Researcher: The target is a GIY-YIG domain-containing protein from Actinomycetes: MSGFLIEYNRKTGRSKIREFKGSGGPRLALVQRLKLEKGRHDSNIEYVSLNSDSLETIKKTHSRYFMVMAEAPTA

The starting binder is a nanobody: EVQLVESGGGLVQPGGSLTLSCAASGFTVSSYNMAWYRQAPGKKRELVAGIYLGEGPDYMDSVKGRFTISRDNAKNSVYLQMNSLRAEDTAVYYCAAHDIYKSLRIYWGQGTLVTVSS

In silico complex, binder last:
Amino acid sequence: MSGFLIEYNRKTGRSKIREFKGSGGPRLALVQRLKLEKGRHDSNIEYVSLNSDSLETIKKTHSRYFMVMAEAPTA
Amino acid sequence: EVQLVESGGGLVQPGGSLTLSCAASGFTVSSYNMAWYRQAPGKKRELVAGIYLGEGPDYMDSVKGRFTISRDNAKNSVYLQMNSLRAEDTAVYYCAAHDIYKSLRIYWGQGTLVTVSS
């Protein structure tokens, strides 16, 4: 069981995903999410924390976060 | 080889409607995340609508209730129905596809121009 922290840009569809491994991982992901939300200045940015055994499980239920690679989508 | 071909763009009056089509080859649209992006002159490309695996579609706030994204698996195509068009909807519209399981790369069409003008 890991915690996953997702930063999603609603305007670009770009996301950044960080895994927090180990039994404390879910708590660390949640704590970090709350810190980032408190400091957020861009209303297009959405933060989500999820608990899962794997990234593959998250892809099945939250596939919208996997639309855009870390690099820019245009040439 | 993956290909996306957009069509259905054109000149339309404010309040009008258009249906954009994205015909896919080299993959099955039901297995990919699919989206429509648009880019107006002098602006950055922005996400308009997405239709995602395992969850319902999502839309940018300014098009909710006016635009509908859909899939037709038999025709291997994705559509964007655009109703109640406004001048600010004028842009080149791009179809995008991503295989979230096998690739980090997004595939793009060449775009179709929508002009909303009196």

Where do they meet?

Modeller: The nanobody covers the target's helical residues Lys59, Ser63 and Arg64 and the loop from Phe66 to Met69, while its framework reaches target Arg10 to Thr12. Numbering is sequential along each chain, not an antibody scheme. Every structure and effect here is computed rather than measured.

Researcher: What comes of mutating the binder's tyrosine 52 to tryptophan, glutamate 55 to tyrosine and alanine 96 to valine?

Modeller: Predicted affinity is much lower. Tyr52 lay against target Arg64 and Met67, Glu55 formed a salt bridge with that arginine, and Ala96 only grazed the methionine. The variant has no reliable placement, so blaming the lost charge pair is only an inference.

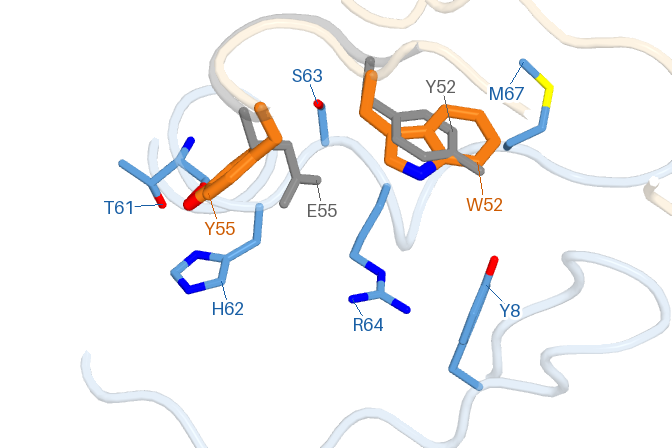
Glutamate 55 to tyrosine and tyrosine 52 to tryptophan near target Arg64 and Met67, with old side chains gray, new ones orange and target residues blue. Here and below, any dashes link polar atoms that lie close in one sampled model; the text goes by what most predictions agree on, which may be fewer bonds.

Researcher: Back on the starting design, what about asparagine 33 to threonine with glycine 54 to serine?

Modeller: That lowers predicted affinity. Asn33 hydrogen-bonded to the backbone of target Ser63 and touched Met67; Thr33 merely rests against Ser63. Ser54 adds a bond to the target's Lys60 backbone, but binder Ala35 and His98 lose contacts with the target loop, which may outweigh it.

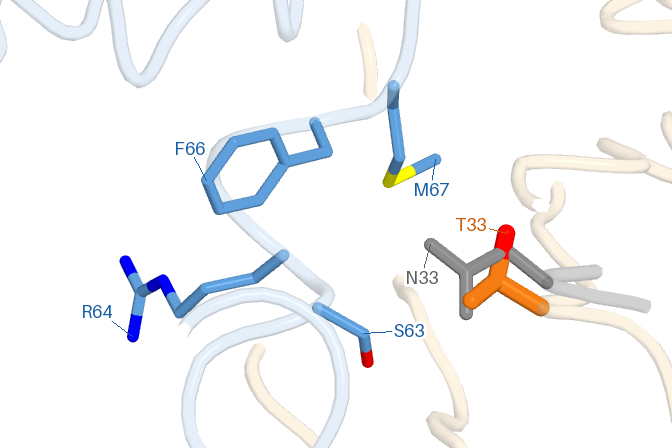
Asparagine 33 to threonine, beside target Ser63 and Met67.

Researcher: And tyrosine 52 to glutamine with glutamate 55 to tyrosine?

Modeller: Predicted affinity is far lower, with no trustworthy arrangement. The ring against target Arg64 and the acid paired with it are both removed. Tyr55 also appeared in the first step, but neither step isolates it.

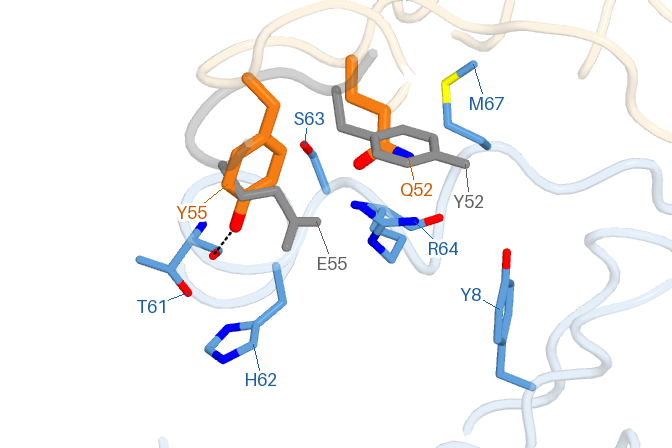
Tyrosine 52 to glutamine and glutamate 55 to tyrosine, around target Arg64.

Researcher: What about asparagine 33 to tyrosine and glycine 54 to aspartate?

Modeller: The pair gives much lower predicted affinity. Both positions sat by target Ser63, where a large ring or a new charge may fit poorly, though the complex is too uncertain to tell. The starting design remains the incumbent.

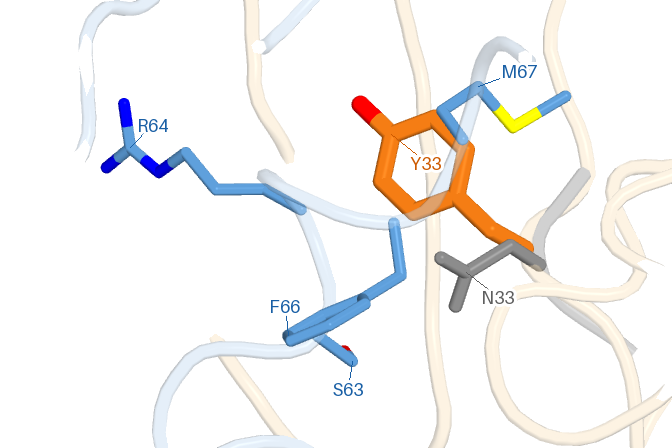
Asparagine 33 to tyrosine, overlaid on the earlier pose near target Ser63 and Met67.

Researcher: How do leucine 53 to isoleucine, histidine 98 to threonine and tyrosine 101 to methionine fare?

Modeller: Predicted affinity is much higher, and all three carry forward. Ile53 keeps the backbone bond to target Ser63. Thr98 retains histidine's packing and hydrogen bond with target Met67 but drops the bond to Phe66. Met101 only brushes target Lys59, where tyrosine packed. Elsewhere, binder Leu104 settles against target Lys59 and Phe66, and binder Glu55 gains a bond to Ser63. Slimmer side chains may let their neighbours seat better, but no single mutation can take the credit.

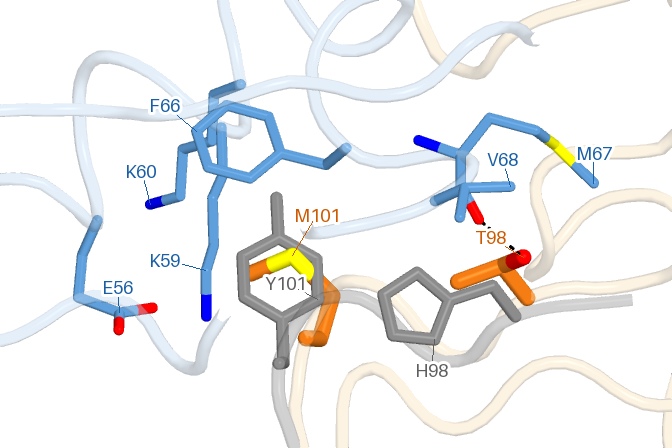
Histidine 98 to threonine and tyrosine 101 to methionine, with target Lys59, Phe66 and Met67.

Researcher: On that incumbent, what of glycine 54 to asparagine and proline 57 to threonine?

Modeller: This step has higher predicted affinity, so both stay. Gly54 had no lasting contact, whereas Asn54 lies against target Ser63 and bonds to it through its own backbone, a bond Ile53 gives up. Binder Tyr52 shifts from target Met67 to Ser63. Position 57 makes no steady contact either way, so Asn54 seems the likelier contributor, although removing proline could alter the loop's flexibility.

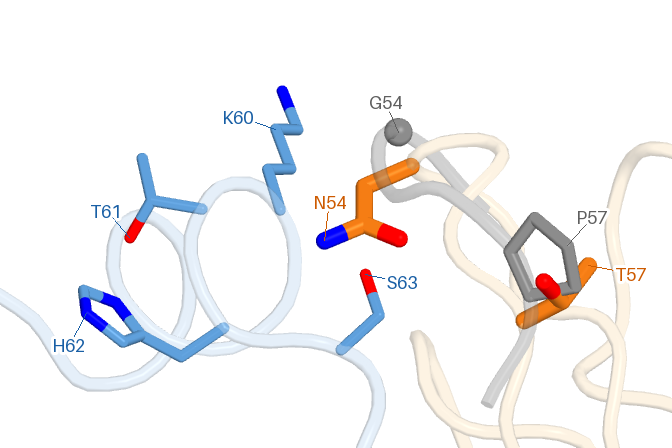
Glycine 54 to asparagine and proline 57 to threonine, with target Lys60 through Ser63.

Researcher: Then asparagine 54 to glutamine, aspartate 58 to threonine and isoleucine 100 to valine?

Modeller: Much lower predicted affinity follows, without a dependable pose. Threonine cannot reproduce Asp58's salt bridge to target Arg64, and valine offers less surface to target Lys59, Ser63 and Phe66. Either could matter, as could the longer amide at binder position 54.

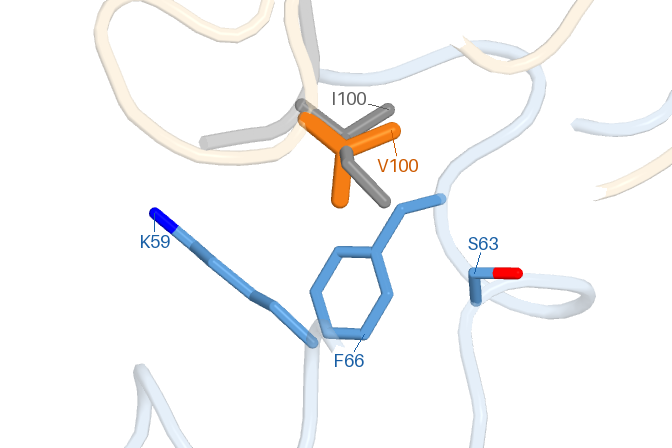
Isoleucine 100 to valine, with target Lys59, Ser63 and Phe66.

Researcher: What happens with methionine 101 to phenylalanine, leucine 104 to asparagine and isoleucine 106 to proline?

Modeller: Predicted affinity is about unchanged, and the incumbent stays. Phe101 covers target Glu56, Lys59 and Lys60, as Met101 does by now. Asn104 keeps leucine's contact with target Met69 and adds a bond between their backbones, while Pro106 meets target Val68, which isoleucine only skimmed. The extra contacts bring no evident gain.

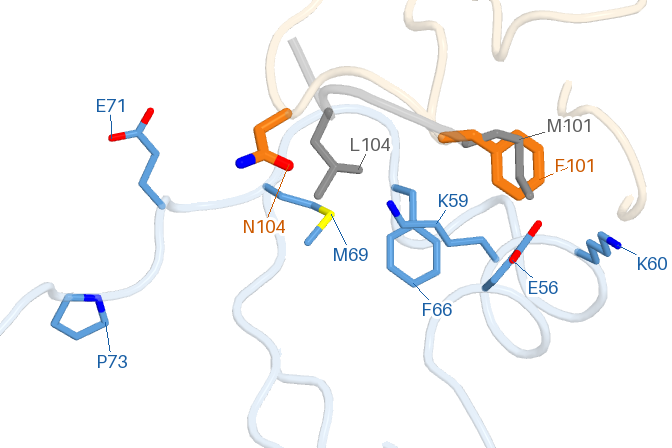
Methionine 101 to phenylalanine and leucine 104 to asparagine, with target Glu56, Lys59, Lys60 and Met69.

Researcher: And tyrosine 52 to glutamate with isoleucine 100 to glutamate?

Modeller: They leave predicted affinity far lower and the binder's position unresolved. Target Arg64 and Lys59 might seem to invite acids, but the original residues packed against them. Arginine and lysine have long hydrocarbon stems, and covering those may matter more here than adding opposite charges.

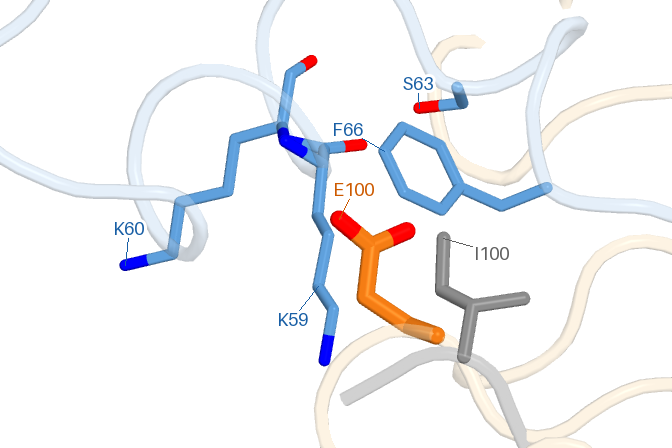
Isoleucine 100 to glutamate, superimposed on the earlier pose by target Lys59 and Phe66.

Researcher: How about isoleucine 100 to glutamine, methionine 101 to phenylalanine and leucine 104 to phenylalanine?

Modeller: Predicted affinity comes out much lower. Gln100 keeps the backbone bond to target Lys59 but loses Ser63, as does the packing of binder Asn54. Phe101 loses target Glu56, and Phe104 leaves target Met69, scarcely reaching Glu71. Since Phe101 appeared in a neutral step, suspicion falls more on the other two.

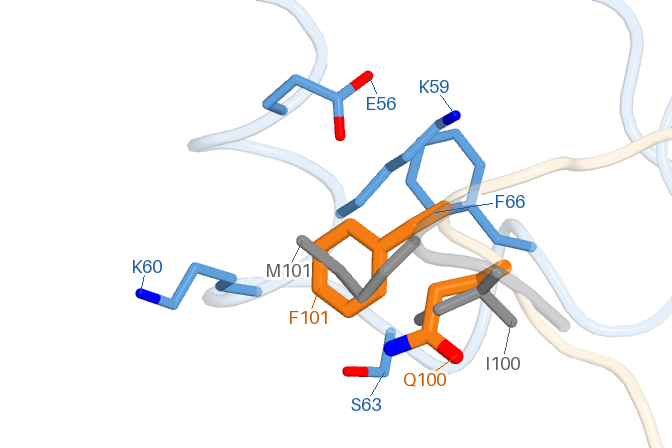
Isoleucine 100 to glutamine and methionine 101 to phenylalanine, near target Glu56, Lys59 and Ser63.

Researcher: What do threonine 98 to phenylalanine and isoleucine 106 to glutamine do?

Modeller: They make predicted affinity much lower. Phe98 touches target Met67 and Val68 but lacks threonine's hydrogen bond to the Met67 backbone, and Gln106 stays as marginal as isoleucine was. Binder Asn54 and Ile100 lose some packing on the target helix, suggesting that the ring disturbs the wider fit.

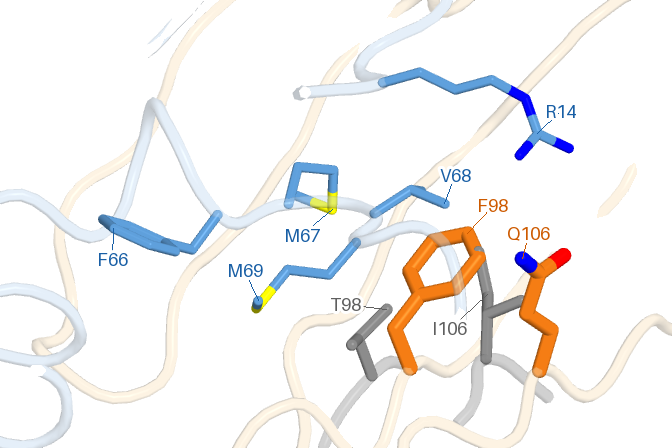
Threonine 98 to phenylalanine and isoleucine 106 to glutamine, beside target Met67 and Val68.

Researcher: And lysine 102 to glutamine with leucine 104 to isoleucine?

Modeller: Predicted affinity is far lower, and no convincing complex emerges. Lys102 hardly reached target Lys59, and Leu104 leaned on target Met69. Those contacts do not explain so large an effect from such mild mutations.

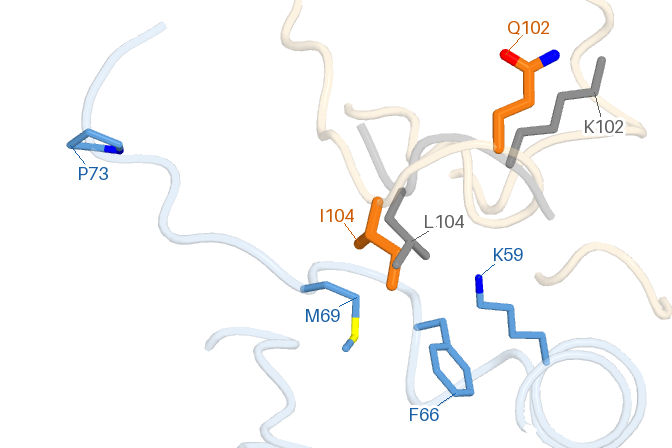
Leucine 104 to isoleucine and lysine 102 to glutamine, with target Lys59 and Met69.

Researcher: What about asparagine 54 to glutamate, isoleucine 100 to valine and serine 103 to arginine?

Modeller: The result is much lower predicted affinity. Glu54 forms hydrogen bonds with target Ser63 and Arg64, but Val100 loses the backbone bond to target Lys59, and binder Tyr52 comes away from Ser63. Position 103 has no stable contact before or after. The new bonds may not repay those losses and the cost of stripping water from a charge.

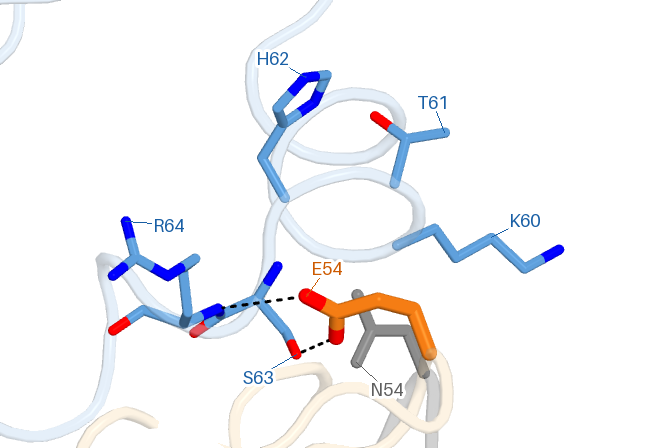
Asparagine 54 to glutamate, next to target Ser63 and Arg64.

Researcher: Then aspartate 58 to isoleucine, threonine 98 to serine and serine 103 to glycine?

Modeller: Predicted affinity is much lower, with the docking left uncertain. The acid paired with target Arg64 is gone, serine lacks threonine's methyl group for packing against target Met67, and glycine may loosen CDR3. Their effects cannot be separated.

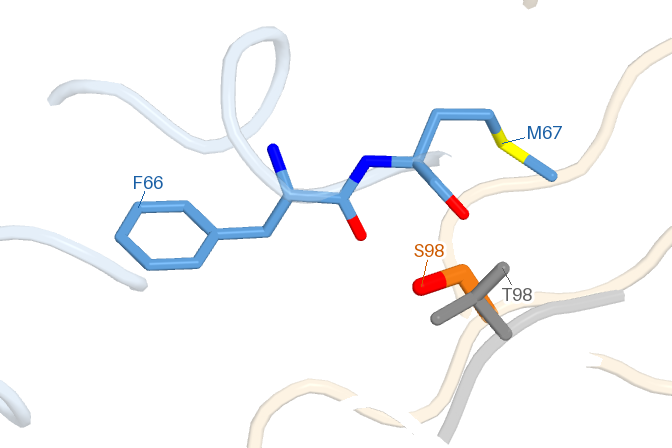
Threonine 98 to serine, placed on the earlier pose beside target Phe66 and Met67.

Researcher: How does leucine 104 to asparagine with isoleucine 106 to leucine turn out?

Modeller: Predicted affinity is higher, making this the incumbent. Asn104 still lies against target Met69 and adds a hydrogen bond to Lys59, which leucine's side chain could not make. Leu106 turns a glancing contact with target Val68 into packing, and binder Asn54 gains a bond to the target's Thr61 backbone. Asn104 brought no net gain alongside Phe101 and Pro106, so its partners seem to matter.

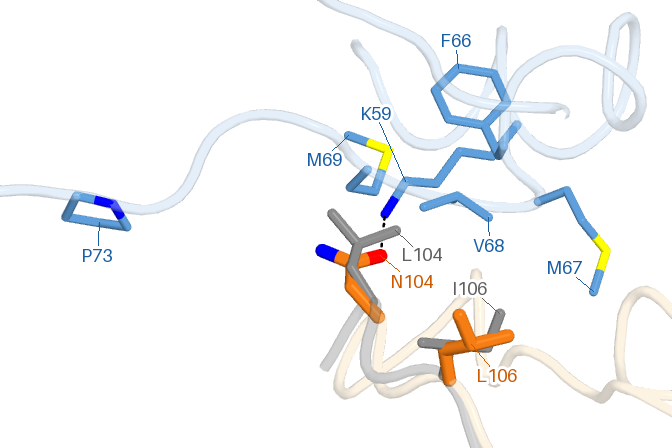
Leucine 104 to asparagine and isoleucine 106 to leucine, with target Lys59, Val68 and Met69.

Researcher: And alanine 35 to aspartate, isoleucine 53 to leucine and asparagine 54 to isoleucine?

Modeller: That step has far lower predicted affinity and no credible pose. Aspartate puts a charge where Ala35 met the target's nonpolar Met67, and Ile54 removes the amide beside target Thr61 and Ser63. Both seem likelier causes than restoring leucine at position 53, where isoleucine made little contact.

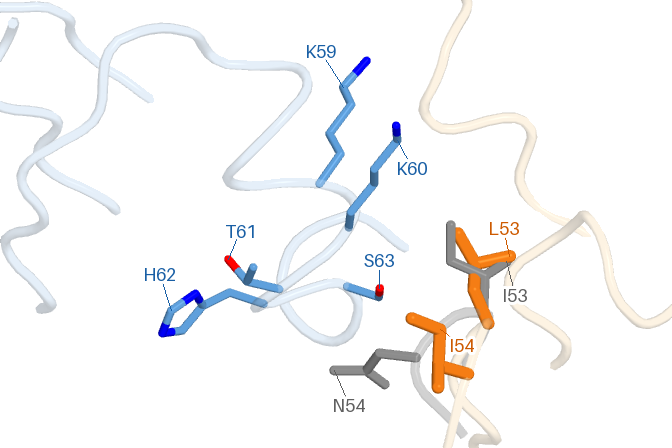
Asparagine 54 to isoleucine and isoleucine 53 to leucine, overlaid on the earlier pose near target Thr61 and Ser63.

Researcher: Which design is best overall?

Modeller: The one carrying Ile53, Asn54, Thr57, Thr98, Met101, Asn104 and Leu106, with a confidently modelled interface and much higher predicted affinity than the start: EVQLVESGGGLVQPGGSLTLSCAASGFTVSSYNMAWYRQAPGKKRELVAGIYINEGTDYMDSVKGRFTISRDNAKNSVYLQMNSLRAEDTAVYYCAATDIMKSNRLYWGQGTLVTVSS

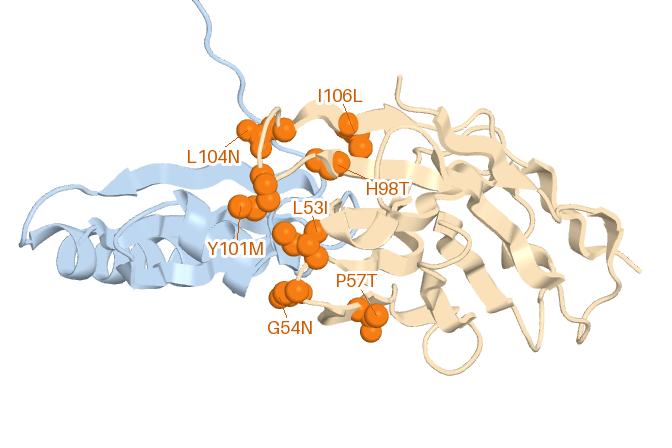
The whole final complex, with the target pale blue, the binder pale orange and side chains that differ from the start as orange spheres.

Researcher: What does this target want from a binder?

Modeller: Along the target helix, the predictions favor nonpolar Ile100 and Met101 over its Lys59, a neutral amide at position 54 by its Ser63, and aromatic Tyr52 with acidic Asp58 at its Arg64. Along the target loop, they favor small Ala35 and Thr98 at its Met67, Leu106 at its Val68, and Asn104 linking its Met69 and Lys59. Binder Asn33, Tyr37 and Leu47 supply hydrogen bonds to the target backbone.

The predictions disfavor rings at binder positions 33 and 98, charges at 35 and 54, shorter or polar residues at 100, and replacing Tyr52, Glu55 or Asp58. Because every step combines mutations, each of these preferences remains an inference.